Student: How can a small helical binder grip a site that mixes oily side chains, which favor burial, with positive charges, which need water or a polar partner? The target is a GrpB family protein from Saccharophagus degradans.

Target sequence: MYLYPYNPLWKDYFALEEALLRQHISCDIEIFHVGSTAVDGLVAKNCIDILGVVQSISEFDMHAGPLPAVGYTNRGEYGIKGRRYFVGERIEPSYKIHLHVFEKGHAQIQRHRNFVALMRADPKRVQALNNFKRLLSEQFPHNKGAYQQAKAPFYTQLLG

Starting minibinder, 63 residues: MSKISPENKEKIEELKKEARELMEDEEEKEKVLKFLDYVANSKKSNKWRKKMLEFVGLYLMEQ

Modelled complex:
């Protein structure tokens, strides 16, 4: 829901979570920082998105048992076939965590990685997406009609 | 002046499907769906539409 300005600490939060995951997952796993918090300068929902890539999802299932004890709540596939989805939240410092695990070859792997690559390749994309996210967030505020009117010129400018 | 191209029409339907499948927040989903209709019915060029659809695609890839 809420958007935060880019926080350079998001990379540190990812590094901490990666280390924790590697300590508690004993099968081979590739781990990548994905989503908006992985992209310098991009506004985001203060949520660290983590992509895990394994050789066998059934083998991962046998080794994922320790994850709830370290704050990763298992959500199963949660609407995406072949996904193992975990959610977590930290309090100090405060951030949310979404872990997406797929078996090698799953189409969602490239979807997640391509987003980061496309955004990192062109800073103008970062600026454009920031403006688009602000447009969507501000056009439907929780509260203020006057606020919506003040943003009408911005909406018109972006759209054309 | 510029009628929507078959390519952009097809991409809009693809993006609507993705929004319905990937977005959990109903208010944000409705905003994206309305924006896609706006792009489809705009008087702007198909090059402009393609750029707008690229931004929606990037937004949905994040979801």
């Amino acid at each position: 829901m809420y958007l935060y300005p880019y926080n350079p600490l998001w990379k540190d939060y990812f590094a901490l979570e990666e280390a924790l995951l590697r300590q508690h997952i004993s099968c081979d796993i590739e781990i990548f920082h994905v989503g908006s918090t992985a992209v310098d300068g991009l506004v985001a929902k203060n949520c660290i998105d983590i992509l895990g890539v394994v050789q066998s999802i059934s083998e991962f299932d046998m080794h994922a048992g320790p994850l709830p004890a370290v704050g990763y709540t298992n959500r199963g596939e949660y609407g995406i076939k072949g996904r193992r989805y975990f959610v977590g939240e930290r309090i100090e410092p405060s951030y949310k965590i979404h872990l997406h695990v797929f078996e090698k070859g799953h189409a969602q792997i490239q979807r997640h990685r391509n987003f980061v690559a496309l955004m990192r390749a062109d800073p103008k994309r970062v600026q454009a997406l920031n403006n688009f996210k602000r447009l969507l967030s501000e056009q439907f505020p929780h509260n203020k009609g006057a606020y919506q009117q003040a943003k009408a010129p911005f909406y018109t400018q972006l759209l054309g | 002046m510029s009628k929507i191209s078959p390519e952009n029409k097809e991409k809009i339907e693809e993006l609507k499907k993705e929004a319905r499948e990937l977005m959990e927040d109903e208010e944000e989903k409705e905003k994206v769906l309305k924006f896609l209709d706006y792009v489809a019915n705009s008087k702007k060029s198909n090059k402009w539409r393609k750029k707008m659809l690229e931004f929606v695609g990037l937004y949905l890839m994040e979801q």

Tutor: We can examine that one change at a time, comparing each mutant with the running best, initially the starting design. All structures and outcomes here come from computation, not experiment.

Student: The binder's loop residue K44 grazes target L159 and G160. How does K44R affect binding?

Tutor: It leaves predicted binding about as is, and is not kept. Arginine only brushes target A152, suggesting a peripheral position where either positive side chain serves.

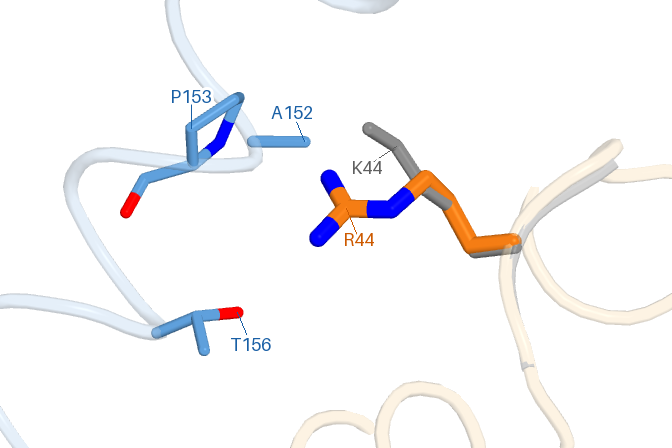
K44R near target A152, P153 and T156, with the old side chain gray, the new one orange and target residues blue. Each close-up shows one of several predicted models, with close polar atoms joined by dashes; the discussion ignores those that don't recur across predictions.

Student: V32, in the binder's second helix, lightly touches target L136. Would V32W bind weaker or stronger?

Tutor: Far weaker, the prediction says. No reliable pose emerges, so contacts cannot explain it, though tryptophan may simply be too bulky here.

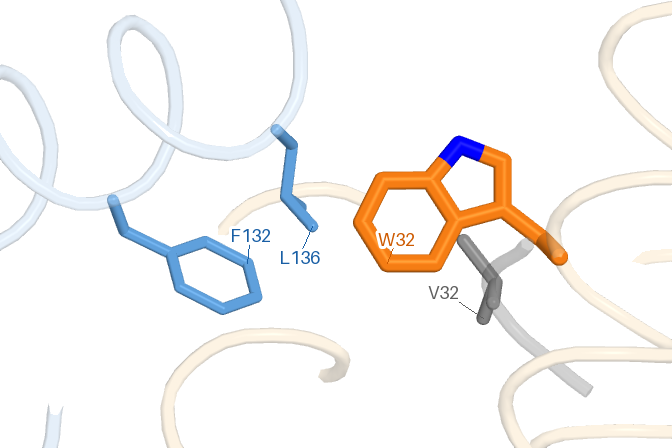
V32W beside target F132 and L136.

Student: L58, in the third helix, rests against target R125. Is binding worse or better with L58R?

Tutor: Much worse, as modelled, and the binder's placement is uncertain. Plausibly, a positive charge beside the target's arginine replaces packing with repulsion.

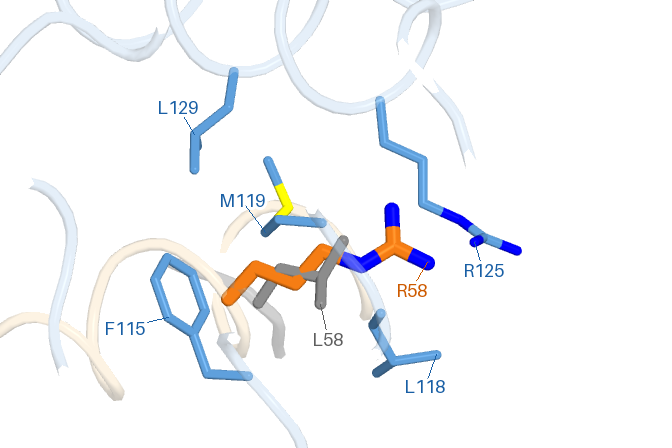
L58R among target F115, L118, M119, R125 and L129.

Student: K31, in the second helix, packs against target L136 and F140 and hydrogen-bonds to the L136 backbone. Does K31E damage binding?

Tutor: It does; predicted binding suffers. The pose shifts, and glutamate only skims target F140 and Y155. It cannot donate lysine's hydrogen bond, which probably contributes.

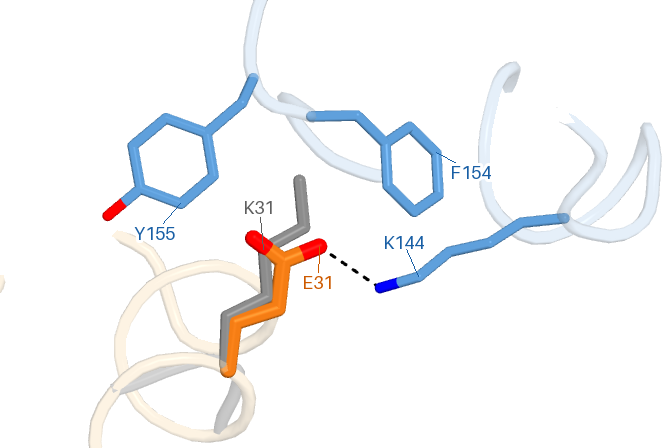
K31E with target K144, F154 and Y155.

Student: E28, in the same helix, forms a salt bridge with target K45. True or false: E28A costs some binding.

Tutor: False; computed binding is retained. Alanine makes no steady contact, so the bridge seems dispensable. The starting design remains the running best.

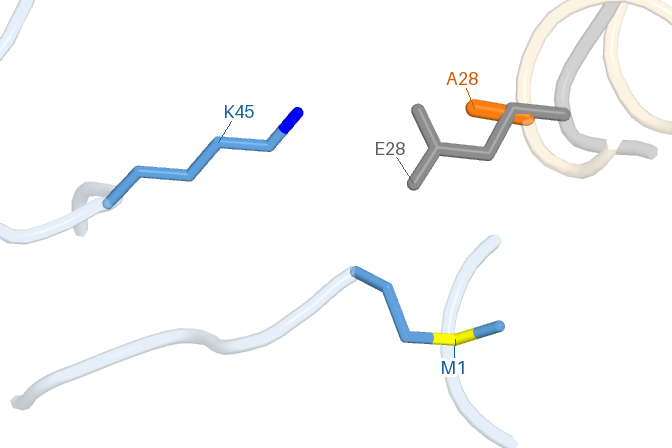
E28A near target M1 and K45.

Student: Y59, in the third helix, lies against target L129, F132, K133 and L136. What does Y59H do?

Tutor: It boosts predicted binding and becomes the running best. Histidine packs against target F132 and K133. Binder K31 gains a hydrogen bond to the target's S137 backbone and binder L58 reaches target L129, although the bridge to target K45 goes. The smaller ring may let its neighbors settle closer.

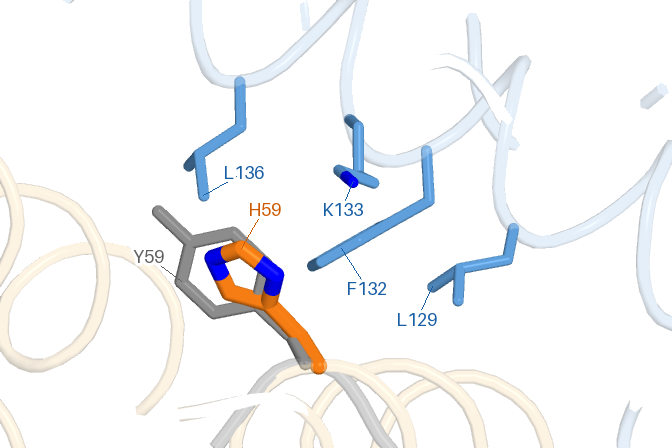
Y59H against target L129, F132, K133 and L136.

Student: E21, in the first helix, just reaches target I80. Would E21L bind weaker or stronger?

Tutor: Stronger, by prediction, so it is carried forward. Leucine only grazes target G79 and I80, so the contacts explain little. A nonpolar residue may suit that neighborhood better than a charge.

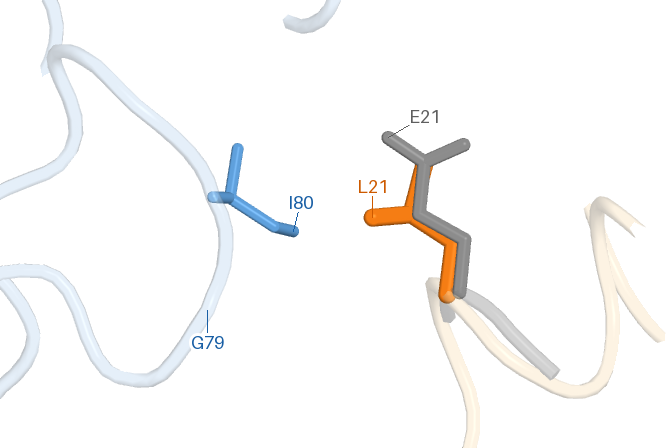
E21L beside target G79 and I80.

Student: Given that leucine's light touch, is binding worse or better with L21V?

Tutor: Neither, as modelled, so leucine stays. Valine packs against target I80, and apparently either hydrophobic side chain will do.

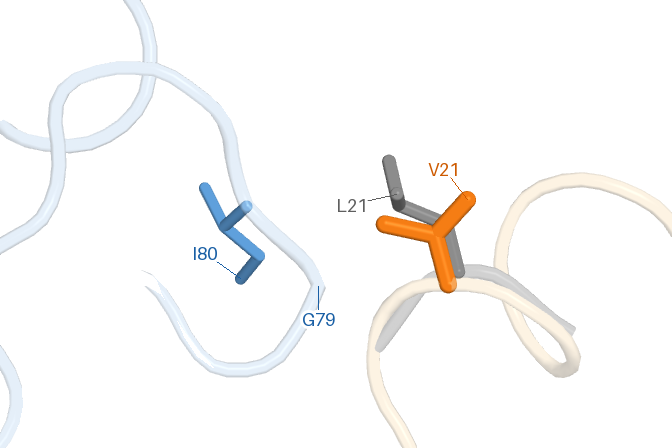
L21V beside target G79 and I80.

Student: Binder E28 now leans on target M1. Does E28D harm binding?

Tutor: It doesn't; computed binding is stable, and E28 stays. Aspartate keeps that contact and restores the bridge to target K45, again suggesting that this bridge adds little.

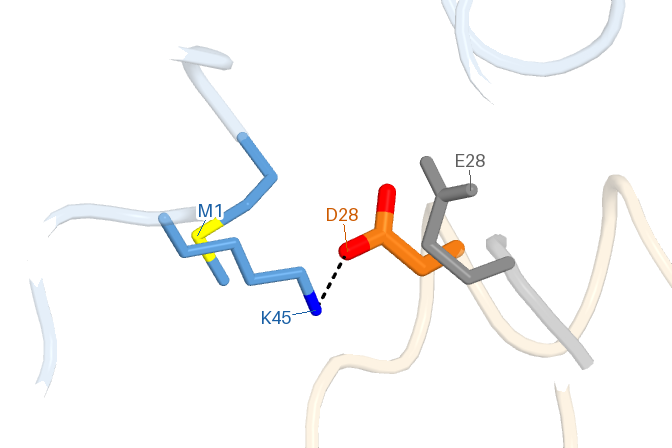
E28D near target M1 and K45.

Student: E62, in the third helix, hydrogen-bonds to target S36, packs against F115 and K133, and forms a salt bridge with K133. True or false: E62L costs binding.

Tutor: True, and the predicted loss is large. Leucine touches target G35 and F115 but makes neither polar link, and binder M61 loses its backbone hydrogen bond to target R111. Packing alone seems insufficient here.

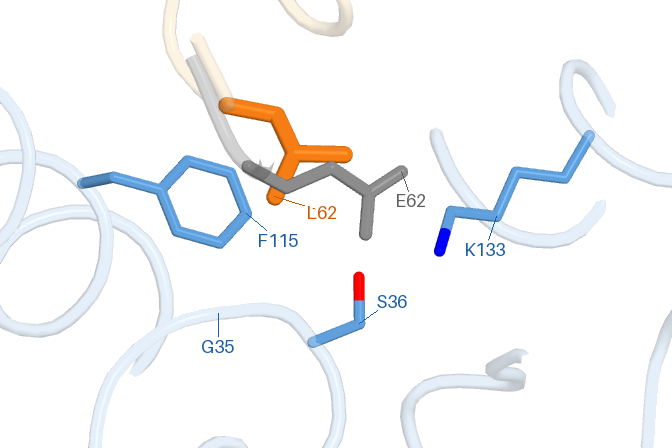
E62L among target G35, S36, F115 and K133.

Student: How does E62Q, changing that same glutamate, affect binding?

Tutor: It erodes predicted binding. Glutamine hydrogen-bonds to target S36 and K133 and still meets F115, but forms no salt bridge. Since leucine fares worse still, both hydrogen bonding and charge probably count.

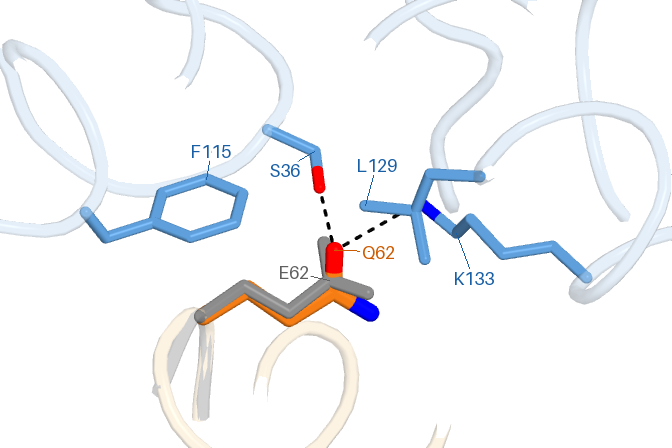
E62Q among target S36, F115, L129 and K133.

Student: L22, in the first helix, rests on target R111. Would L22I bind weaker or stronger?

Tutor: Weaker is the expectation. Isoleucine only brushes target I80 and R111. Binder E18 gains a salt bridge to R111, but binder M61 loses its backbone bond to it, perhaps the more valuable link.

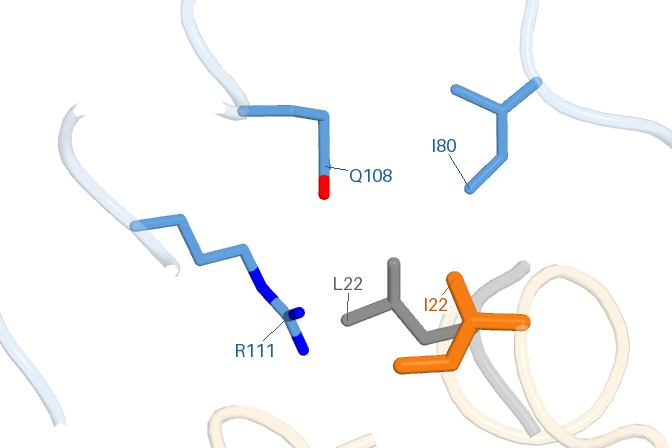
L22I near target I80, Q108 and R111.

Student: The binder's loop residue E24 lies against target Y78 and Y85, hydrogen-bonding to the latter. Is E24I worse or better?

Tutor: Neither; modelled binding is about unchanged, and E24 stays. Isoleucine touches both rings without the hydrogen bond, so packing may be enough there.

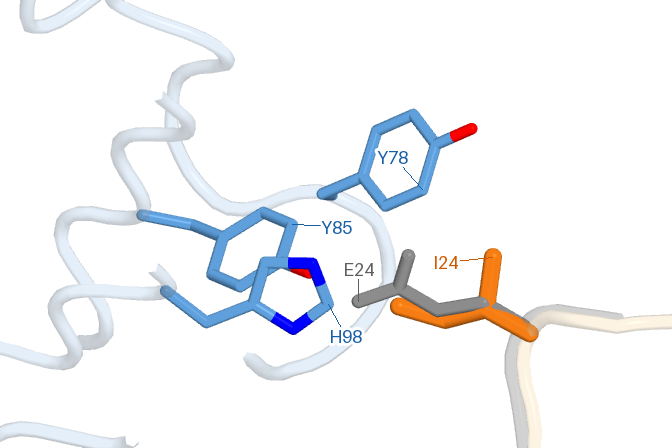
E24I beside target Y78, Y85 and H98.

Student: Y38, in the second helix, now contacts target F140. Does Y38P damage binding?

Tutor: It does; predicted binding suffers badly. Proline meets target L159 instead, binder F35 leaves target F140, and binder K31 loses its bond to target S137. Lacking a backbone amide hydrogen, proline likely distorts the helix.

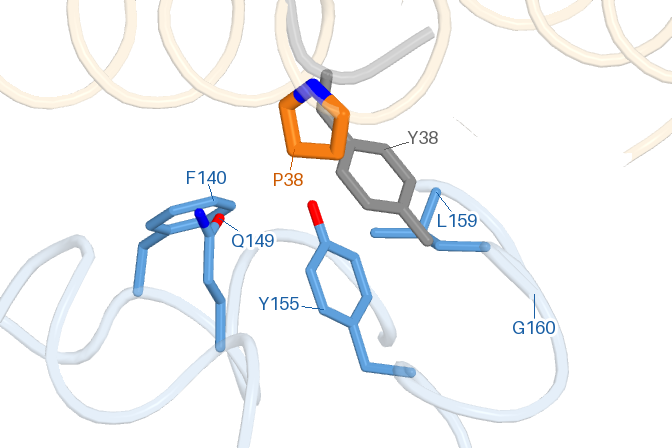
Y38P with target F140, Y155 and L159.

Student: L60, in the third helix, hydrogen-bonds through its backbone to target R111. True or false: L60A costs binding.

Tutor: True, computed binding falls. Alanine keeps that bond, but neighboring M61 loses its own to target R111. Leucine's bulk may help hold this end of the helix in position.

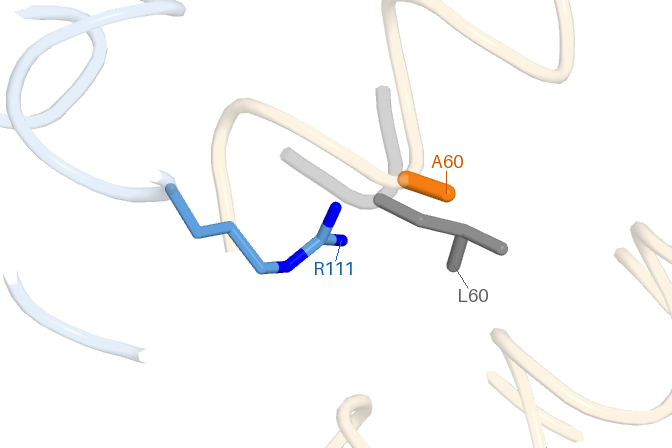
L60A beside target R111.

Student: F55, also in the third helix, sits against target A128 and F132. What does F55T do?

Tutor: It boosts predicted binding, giving a new running best. Threonine keeps both contacts and adds target L129. Binder L58 reaches target M119, binder H59 reaches L129, and binder K31 bonds to the target backbone at L136 instead of S137, though binder F35 loses some packing. A smaller residue may seat the helix more snugly.

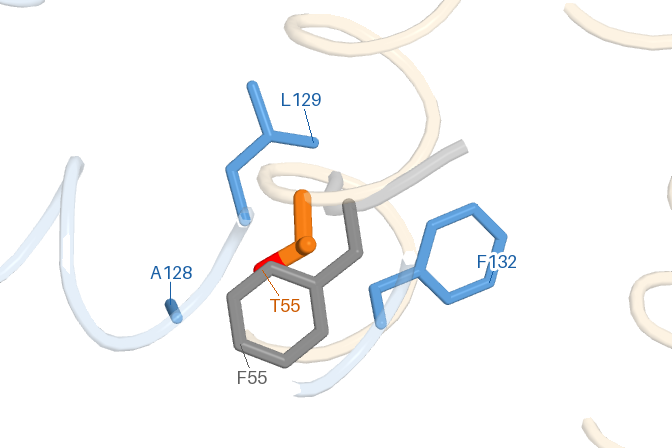
F55T against target A128, L129 and F132.

Student: Binder L22 still rests on target R111. Would the L22V mutant bind weaker or stronger?

Tutor: Probably neither; the predictions are roughly equal, so leucine stays. Valine keeps the contact. It branches near the backbone just as isoleucine does, so branching alone cannot explain the earlier loss, although the running best has changed since then.

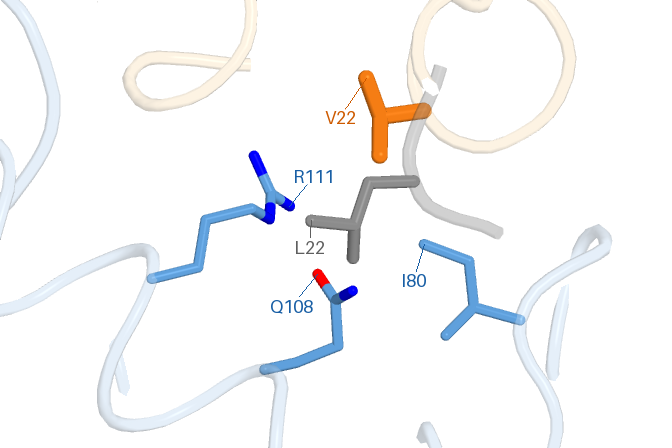
L22V near target I80, Q108 and R111.

Student: The binder's terminal Q63 skims target H100, R111 and H112. Is binding worse or better with Q63M?

Tutor: Neither, as computed, and it is not kept. Methionine only grazes target H112, while binder L22 slips off target R111. This terminal side chain seems to contribute little.

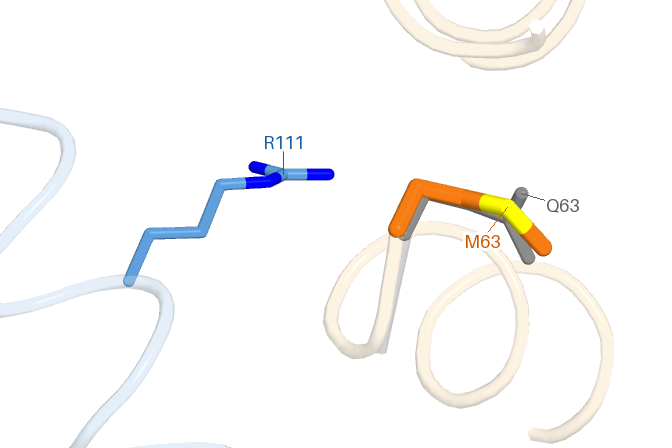
Q63M near target R111.

Student: Which design comes out best overall?

Tutor: The one carrying Y59H, E21L and F55T. It is predicted to bind far better than the start, with a confidently modelled interface.

Its sequence: MSKISPENKEKIEELKKEARLLMEDEEEKEKVLKFLDYVANSKKSNKWRKKMLETVGLHLMEQ

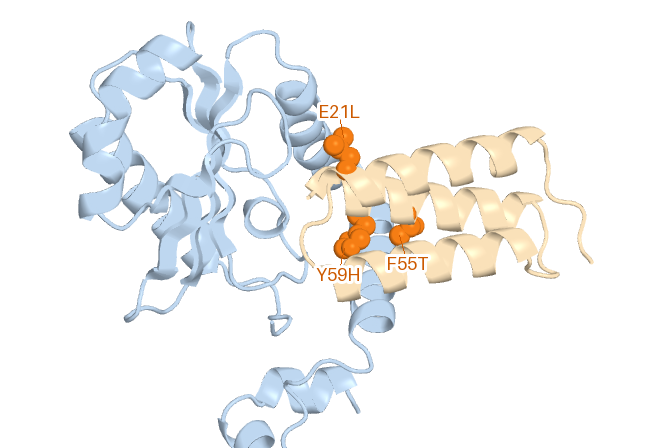
The final complex, with the target pale blue, the binder pale orange and the changed side chains L21, T55 and H59 as orange spheres.

Student: So what does this target want from a binder?

Tutor: The predictions favor an interface carried mainly by the binder's third helix. Modestly sized T55 and H59 fit against target L129 and F132, supported by hydrophobic V56 and the second helix's F35 on F132. Nonpolar L58 and M61 cover the patch around target F115, L118 and M119. Glutamate at 62 pairs with target S36 and K133, lysine at 31 donates a hydrogen bond to the target backbone, and the backbones of binder L60 and M61 hold target R111. Leucine or valine suits binder positions 21 and 22, while 24, 28, 44 and 63 tolerate the changes tried.

The predictions disfavor great bulk at 32, positive charge at 58, negative charge at 31, proline at 38 and losing the charge at 62. They also argue against isoleucine at 22 and alanine at 60, both of which seem to loosen the binder's backbone hold on target R111.